# A nanobody against protein-L-isoaspartate O-methyltransferase

The starting design is a nanobody that sits against a helix and a neighboring strand of protein-L-isoaspartate O-methyltransferase from the Bacteroidota/Chlorobiota group. Nothing here is measured in a laboratory: structures and outcomes alike are computed.

Target: MARERQEMVVELKRYGISNARVLDAFLTVRRHLFVDAQSRPYAYSDNAMPIGFGQTISQPYTVAYMTSLLVERVPSGKVLEIGTGSGYQAAILAELGYRVYTIERIAGLYAAAGRVLDALGLPVHPRLGDGTLGWPEEAPFDGIIVTAAAPREPHTLMSQLAEGGVLVVPIGDLGSQQMTVIRRRGERFEHEIFHNFAFVPLCGREGWADNNE

Starting binder: EVQLVESGGGLVKPGGSLRLSCAASGFTFSEYRMAWFRQAPGKEREFVSAINQFGDTEYADSVKGRFTISRDNAKNSLYLQMNSLRAEDTAVYYCAAVMLWGFRKLSPESFDYWGQGTLVTVSS

Here is the predicted structure of the unmutated complex.
Amino acid sequence: MARERQEMVVELKRYGISNARVLDAFLTVRRHLFVDAQSRPYAYSDNAMPIGFGQTISQPYTVAYMTSLLVERVPSGKVLEIGTGSGYQAAILAELGYRVYTIERIAGLYAAAGRVLDALGLPVHPRLGDGTLGWPEEAPFDGIIVTAAAPREPHTLMSQLAEGGVLVVPIGDLGSQQMTVIRRRGERFEHEIFHNFAFVPLCGREGWADNNE
Amino acid sequence: EVQLVESGGGLVKPGGSLRLSCAASGFTFSEYRMAWFRQAPGKEREFVSAINQFGDTEYADSVKGRFTISRDNAKNSLYLQMNSLRAEDTAVYYCAAVMLWGFRKLSPESFDYWGQGTLVTVSS
Repeated sequence: MARERQEMVVELKRYGISNARVLDAFLTVRRHLFVDAQSRPYAYSDNAMPIGFGQTISQPYTVAYMTSLLVERVPSGKVLEIGTGSGYQAAILAELGYRVYTIERIAGLYAAAGRVLDALGLPVHPRLGDGTLGWPEEAPFDGIIVTAAAPREPHTLMSQLAEGGVLVVPIGDLGSQQMTVIRRRGERFEHEIFHNFAFVPLCGREGWADNNE
Repeated sequence: EVQLVESGGGLVKPGGSLRLSCAASGFTFSEYRMAWFRQAPGKEREFVSAINQFGDTEYADSVKGRFTISRDNAKNSLYLQMNSLRAEDTAVYYCAAVMLWGFRKLSPESFDYWGQGTLVTVSS
């Protein structure tokens, strides 16, 4: 599947992903190992795919876009992912050399992601629990990525940012999410808003739910 | 508070057997990679065996075929069955824990929680 993975990276470049570190990580991490055997032929298409428990592995473009926002602002350090899912985003972050912490609320997904990441030897600190509370024992974080849309600004996660750290989060409902980057500057937070992020309409985005309710 | 408490150490003759236990509390045991380390007098702490969250095991070459690591998640307990003991197995044995996936380096600095140890003496 190396050829399909290379073609995926070519498409990511065509869609505007230009960060070389990010593209190299996507070329290296074997995405097809994060989906079931029946989904493997389609693993490198730019689609969200079911991973069970009403959840999906995100489109390669979505993962690459959010990862690029992080890498360009915080090139190294300690990173928290909210919503482990398949483990693919966590694997990309580990490949980039971050100290990765990840939280998943669904025990079945937690176990499945753990098996894949353990087999690949990609070190990730996991927690089974409520990601909306962050991980105060390991705070502060240089970066935080939230993979599910938040209904409003996630103040608890913002409080766990290190000085100069960034939080990458889609804010809003499924029909009008705004990709937002929030940077900590002392007691203030600076916002960058990326309007109507969605690359391709997620027609039939099945079983995907906002766990921040 | 996290606690790891080892037991089962003692004096045994060469060729004998011992079973070590480690009782864990203060964390969700099933989410942790567990390991046994040992430290002989005048030596550095060395890896003995590990068992991940999914039951996969690893052993130092010096103990392969003689020692068996196991875990009982219902009892929050880690075990080490030590058979065919030798004088060079004499050491303080430590239980260790870390919540980490994908980890391959089996050195003491990679583990977050430690027990106080139990002494195993193999002597004639």

Numbering is sequential along each chain, with no antibody scheme. On the target helix, Asp118 forms a salt bridge with binder Arg33 and hydrogen bonds with binder Asn52 and the Gly102 backbone, although binder Asp56 brings a like charge close. Binder Glu31 and Phe54 also rest on this helix. In CDR3, Met99 and Leu100 follow the strand, Trp101 lies between strand and helix, and Arg104 meets target Gly121 in the connecting loop.

## CDR3 and CDR1

Trial 1 introduces p.Met99Tyr/p.Gly102Tyr. Binder Met99 lies against target Pro126, and Gly102 bonds to target Asp118. Following these mutations, the binder is predicted to bind far less tightly than the incumbent, the best design so far. No reliable pose emerges. Crowding by the rings is plausible, but the pair does not separate their effects.

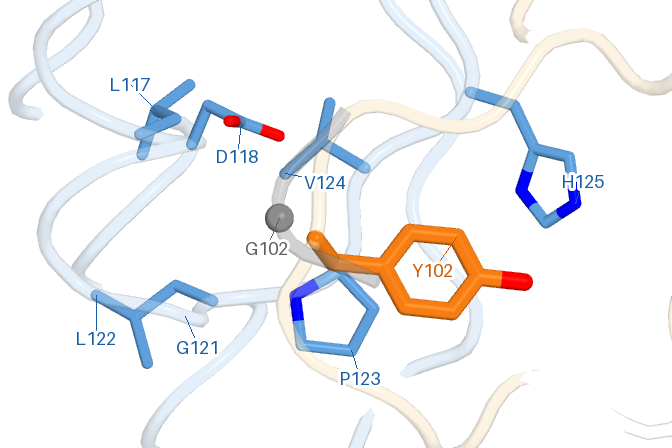
Binder p.Gly102Tyr laid onto the earlier pose, with the old residue gray, the new one orange, and target residues, including Asp118, Gly121 and Leu122, blue. Only one of the repeated predictions is pictured each time, with dashes for its possible hydrogen bonds; only those that persist from model to model count as bonds in the text.

Trial 2 makes p.Leu100Glu, replacing a side chain that covers target Pro123, Val124 and His125. With this mutation, the binder likely ranks below the incumbent. Its placement is uncertain, and the probable cost is a charge drawn out of water onto a largely nonpolar patch.

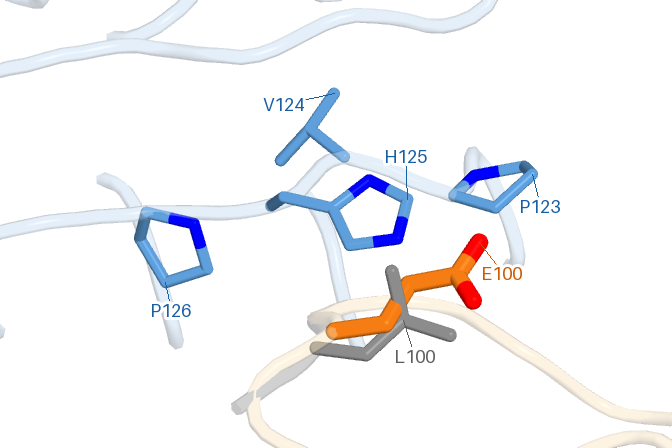
Binder p.Leu100Glu beside target Pro123, Val124, His125 and Pro126.

Trial 3 tests p.Glu31Gly/p.Trp101Phe. Binder Glu31 touches target Tyr110. Trp101 nestles among target Thr84, Tyr110, Ala113, Gly114, Leu117, Val124 and Pro126, pairing its backbone with that of Val124. With both mutations in place, modelled binding is weaker than for the incumbent. There is no dependable pose, so a more flexible CDR1, a smaller ring, or both could be responsible.

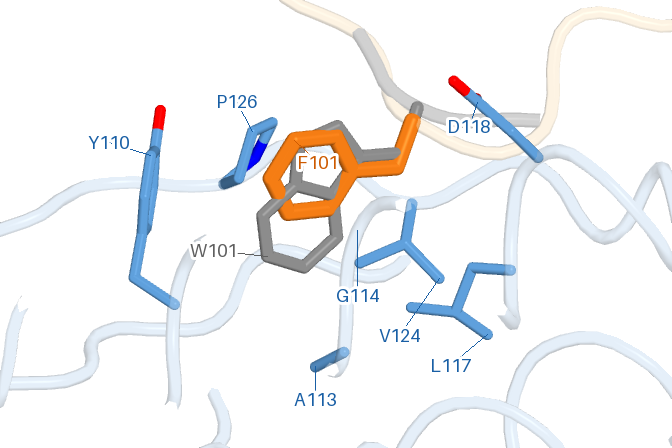
Binder p.Trp101Phe among target Tyr110, Gly114, Leu117 and Val124.

Trial 4, p.Glu31Tyr/p.Gly102Arg, changes the residues that meet target Tyr110 and Asp118, respectively. Assessed for binding, the variant is expected to hold the target far less strongly than the incumbent. It cannot be placed with confidence. Although arginine could in principle pair with aspartate, there may be no room for it here.

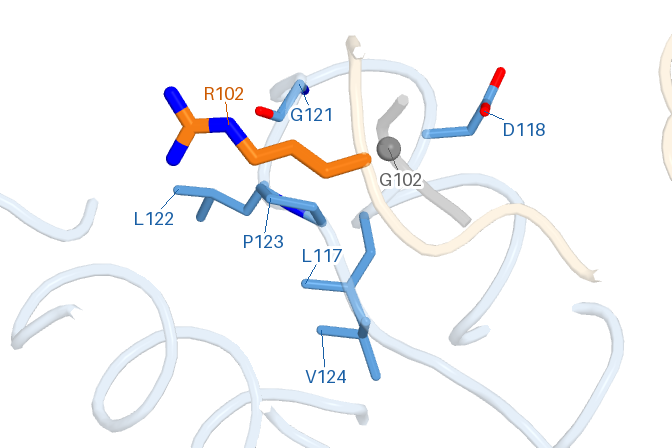
Binder p.Gly102Arg laid onto the earlier pose, near target Leu117, Asp118 and Gly121.

Trial 5 makes p.Ser110Asp at a CDR3 position with no steady target contact. The result: a binder likely on par with the incumbent. The aspartate finds no lasting partner either, which probably explains the tolerance. The starting design remains the incumbent.

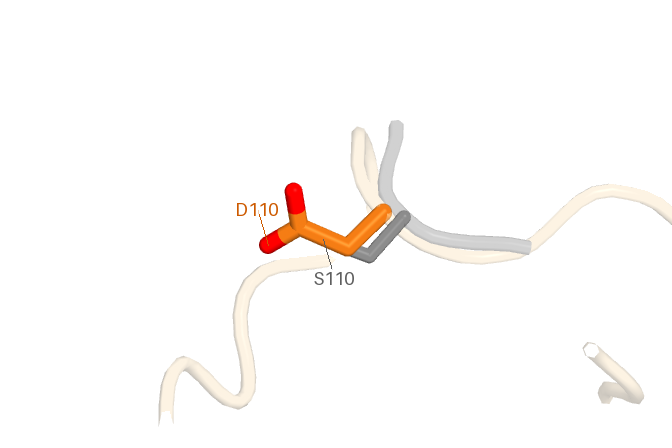
Binder p.Ser110Asp, with no target residue close enough to draw.

## The loops around the target helix

Trial 6 brings p.Phe54Leu to CDR2, where the ring rests on target Gly114 and Arg115. Compared with the incumbent, this mutation is predicted to enhance affinity, and it is carried forward. Leu54 keeps those contacts and adds target Tyr110 and Ala111. Salt bridges appear from binder Glu31 to target Arg127 and from binder Asp56 to target Arg115, while Met99 leaves target Pro126 and Trp101 leaves target Thr84. The smaller, branched side chain may let the nanobody settle more closely against the helix.

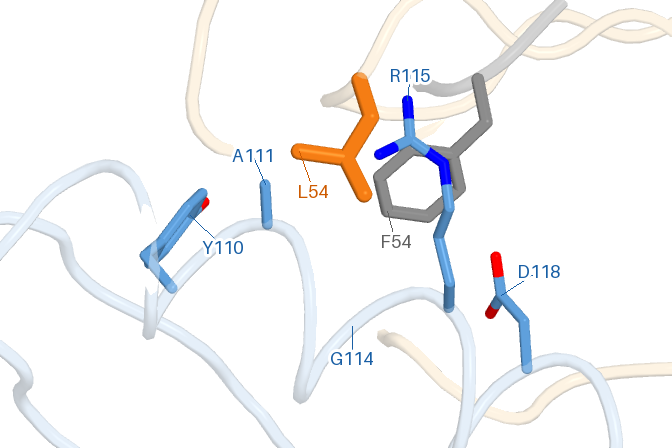
Binder p.Phe54Leu against target Tyr110, Ala111, Gly114 and Arg115.

Trial 7 combines p.Gln53Lys/p.Trp101Ser. Binder Gln53 only grazes target Tyr110 and Pro126, whereas Trp101 fills the space between helix and strand. Following these mutations, the binder is expected to bind far less tightly than the incumbent. No clear pose results. Losing the aromatic ring seems the likelier cause, though the added charge may contribute.

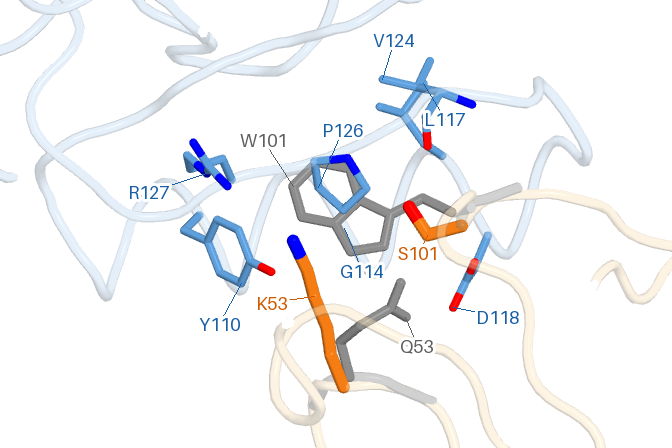
Binder p.Gln53Lys/p.Trp101Ser laid onto the earlier pose, near target Tyr110, Leu117 and Pro126.

Trial 8 takes p.Gly102Tyr alone. In the incumbent, this glycine's backbone hydrogen bonds to target Asp118 and to the backbone of target Leu122. With tyrosine, the binder likely ranks far below the incumbent. Its position is unresolved, but this mutation is enough by itself to produce the drop. Glycine, having only a hydrogen for a side chain, probably permits a close approach that a ring blocks.

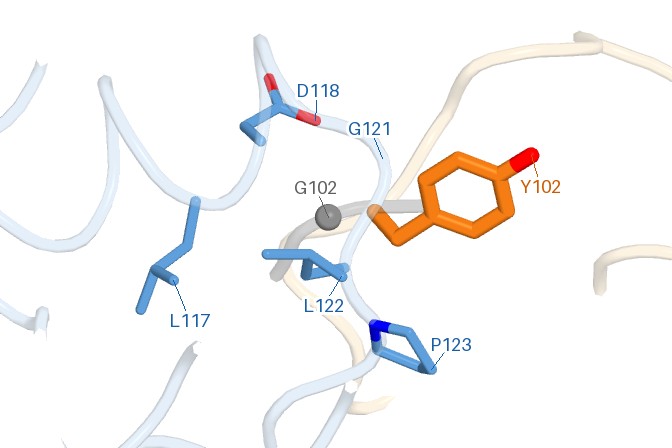
Binder p.Gly102Tyr beside target Asp118, Gly121 and Leu122.

Trial 9 tests p.Glu31Leu/p.Trp101Tyr. Binder Glu31 now pairs with target Arg127, and Trp101 contacts target Tyr110, Ala113, Gly114, Leu117 and Pro126. With both mutations in place, predicted binding is far weaker than for the incumbent. No trustworthy pose is available. Leucine cannot form the salt bridge, and tyrosine's hydroxyl may suit the nonpolar hollow poorly; either could matter.

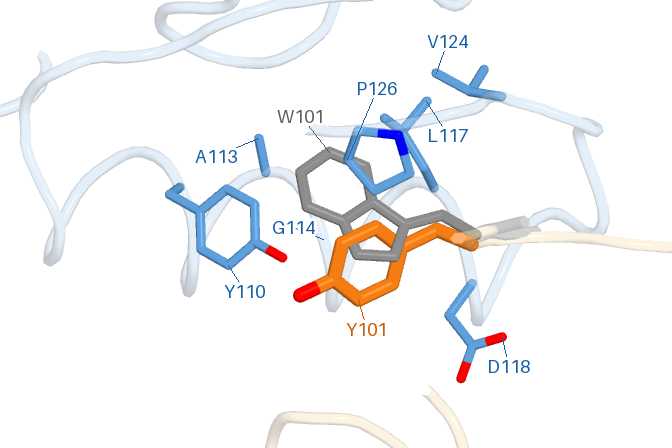
Binder p.Trp101Tyr among target Tyr110, Ala113, Leu117 and Pro126.

## CDR3 along the target strand

Trial 10 makes p.Met99Asn/p.Trp101Phe. Binder Met99 now leans on target His125 and Trp135, while Trp101 occupies its hollow. Assessed against the target, the variant is predicted to bind more strongly than the incumbent, and it takes over. Asn99 hydrogen bonds to target His125 and the backbone of target Pro126. Phe101 contacts target Tyr110, Gly114, Leu117, Val124 and Pro126, retaining the backbone bond to Val124. Neither mutation earns sole credit, but phenylalanine appears to fit, suggesting that trial 3 reflects the loss of Glu31 or the different surrounding sequence.

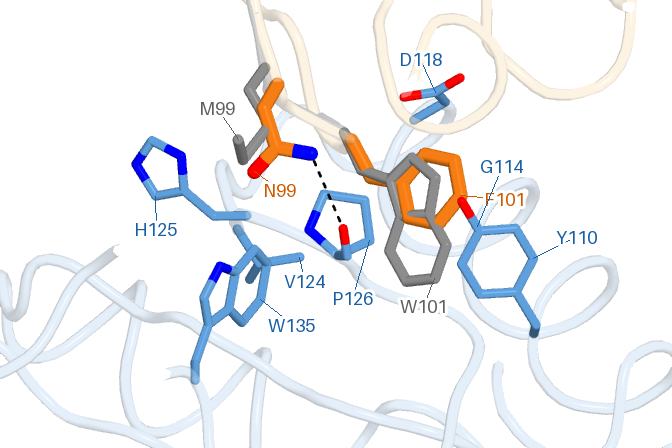
Binder p.Met99Asn/p.Trp101Phe with target Tyr110, Val124, His125, Pro126 and Trp135.

Trial 11 applies p.Leu100Arg to the leucine covering target Pro123, Val124 and His125. The result: likely a far poorer binder than the incumbent. No convincing pose forms. Since both charges fare badly here, the patch probably calls for a nonpolar partner.

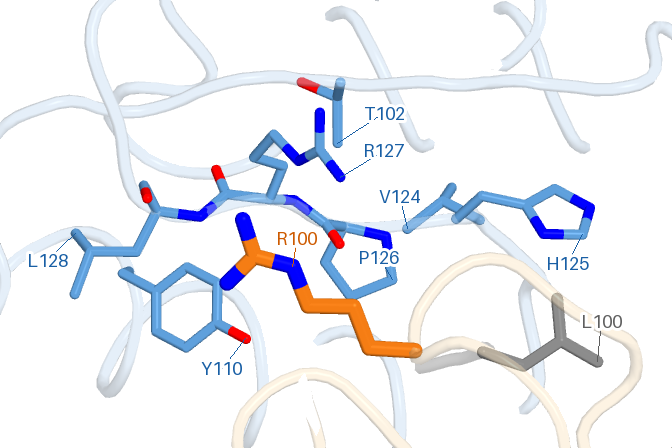
Binder p.Leu100Arg laid onto the earlier pose, near target Val124, His125, Pro126 and Arg127.

Trial 12 introduces p.Asn99Met/p.Phe103Leu. Binder Asn99 bonds to target His125 and Pro126, and Phe103 only brushes target Asp118. Compared with the incumbent, the pair is predicted to enhance affinity greatly, and both mutations are kept. Met99 again lies against target His125 and Trp135, Leu103 likewise only skims target Asp118, and Gly102 regains its backbone bond to target Leu122. Leucine might help the loop settle, but the contacts do not explain so large a gain, and neither mutation is tested alone.

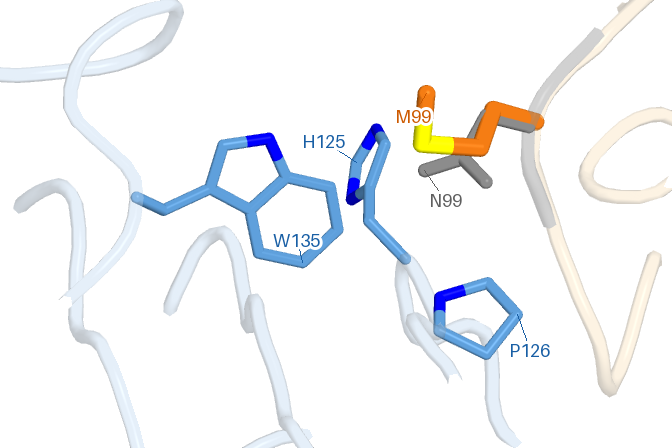
Binder p.Asn99Met beside target His125, Pro126 and Trp135.

Trial 13 combines p.Leu54Phe/p.Leu100Arg. Binder Leu54 touches target Tyr110, Ala111, Gly114 and Arg115, and Leu100 covers target Pro123 through His125. Following these mutations, the binder is predicted to bind far less tightly than the incumbent. Its pose is uncertain, but trials 6 and 11 suggest that both changes are unfavorable.

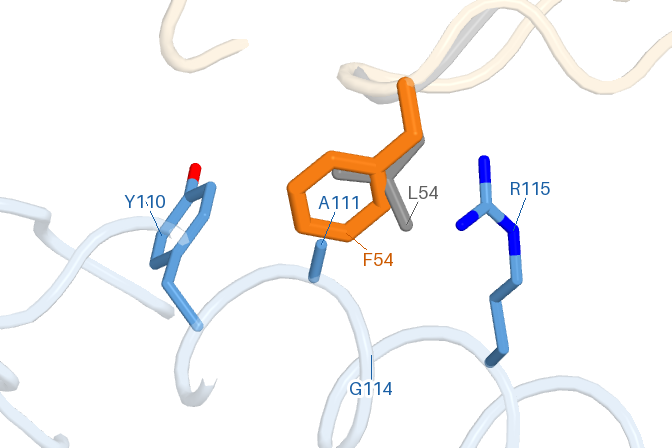
Binder p.Leu54Phe laid onto the earlier pose, against target Tyr110, Ala111, Gly114 and Arg115.

Trial 14 makes p.Leu100Ile/p.Gly102Ser. Binder Leu100 spans target Pro123 through His125, and Gly102 bonds to target Asp118 and Leu122. With this pair, the binder likely ranks far below the incumbent. Ile100 misses target Val124, and Ser102 loses its backbone bonds, merely grazing target Asp118 and Gly121. Met99 gains a backbone bond to target His125 and Phe101 reaches target Leu117, evidently without compensating. Even modest changes of shape seem to unseat this segment, though their separate costs are unknown.

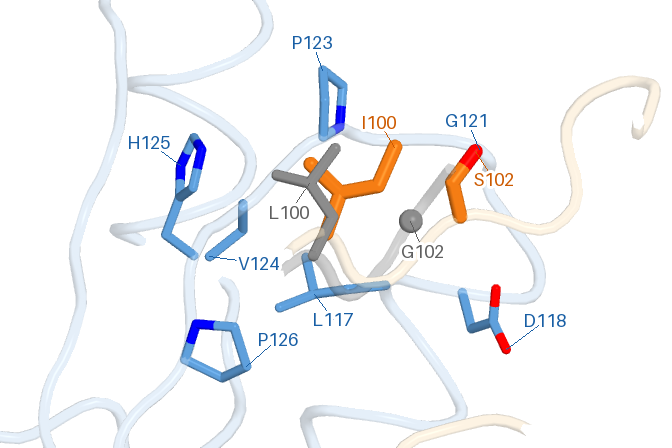
Binder p.Leu100Ile/p.Gly102Ser near target Asp118, Gly121, Pro123, Val124 and His125.

## The helix flanks and the strand

Trial 15 places p.Ser30Ala in CDR1, where serine has only glancing contact with target Tyr110. With alanine in place, computed binding is about the same as for the incumbent, which stays. Alanine makes the same faint contact, so the hydroxyl probably contributes little.

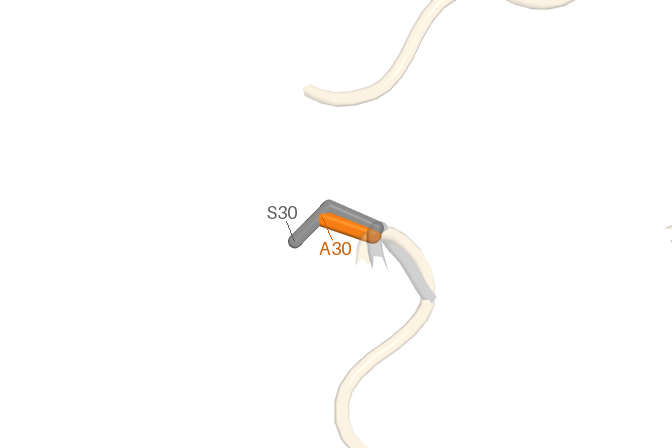
Binder p.Ser30Ala, with no target residue near enough to be shown.

Trial 16 tests p.Asp56Glu/p.Leu100Phe. Binder Asp56 forms a salt bridge with target Arg115, and Leu100 still covers target Pro123 through His125. Assessed for binding, the variant is expected to hold the target far less strongly than the incumbent. No reliable placement emerges. The longer acid may misalign the bridge, or the ring may crowd the strand.

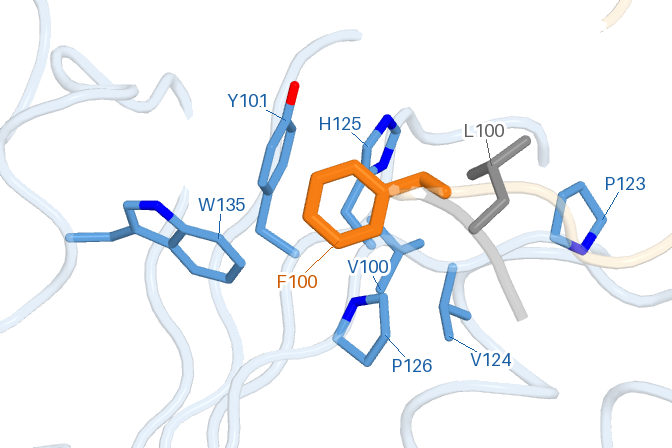
Binder p.Leu100Phe laid onto the earlier pose, near target Pro123, Val124, His125 and Trp135.

## The whole interface

The best design overall comes from trial 12. It carries p.Phe54Leu/p.Trp101Phe/p.Phe103Leu, has a confidently modelled interface, and is predicted to bind far better than the start.

Final binder: EVQLVESGGGLVKPGGSLRLSCAASGFTFSEYRMAWFRQAPGKEREFVSAINQLGDTEYADSVKGRFTISRDNAKNSLYLQMNSLRAEDTAVYYCAAVMLFGLRKLSPESFDYWGQGTLVTVSS

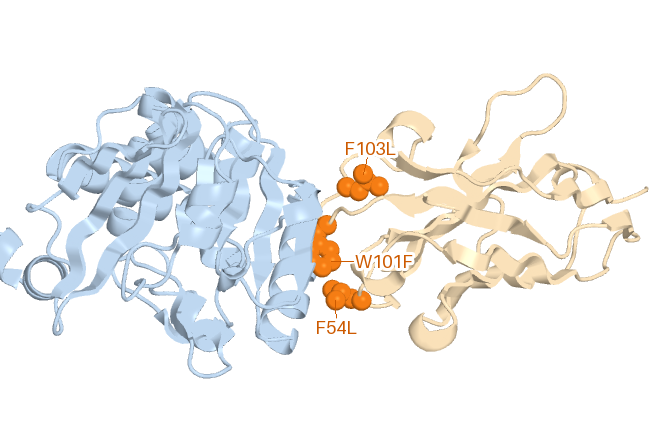
The final complex, with the target pale blue, the binder pale orange, and side chains that differ from the start as orange spheres.

The predictions favor a closely fitted CDR3: Leu100 over target Pro123 through His125, a nonpolar aromatic at 101 whose backbone pairs with target Val124, and Gly102 bonding to target Asp118 and Leu122. Met99 and Leu103 are favored together alongside Phe101. Against the helix, binder position 54 does better with leucine than phenylalanine. Polar partners surround this core, with Arg33 and Asn52 meeting target Asp118, Asp56 meeting target Arg115, and Glu31 meeting target Arg127.

The predictions argue most directly against charge at binder position 100 and bulk at 102. Paired mutations also caution against isoleucine or phenylalanine at 100, serine or tyrosine at 101, serine at 102, and replacing Glu31. Binder positions 30 and 110 tolerate the small changes tried, with no predicted gain.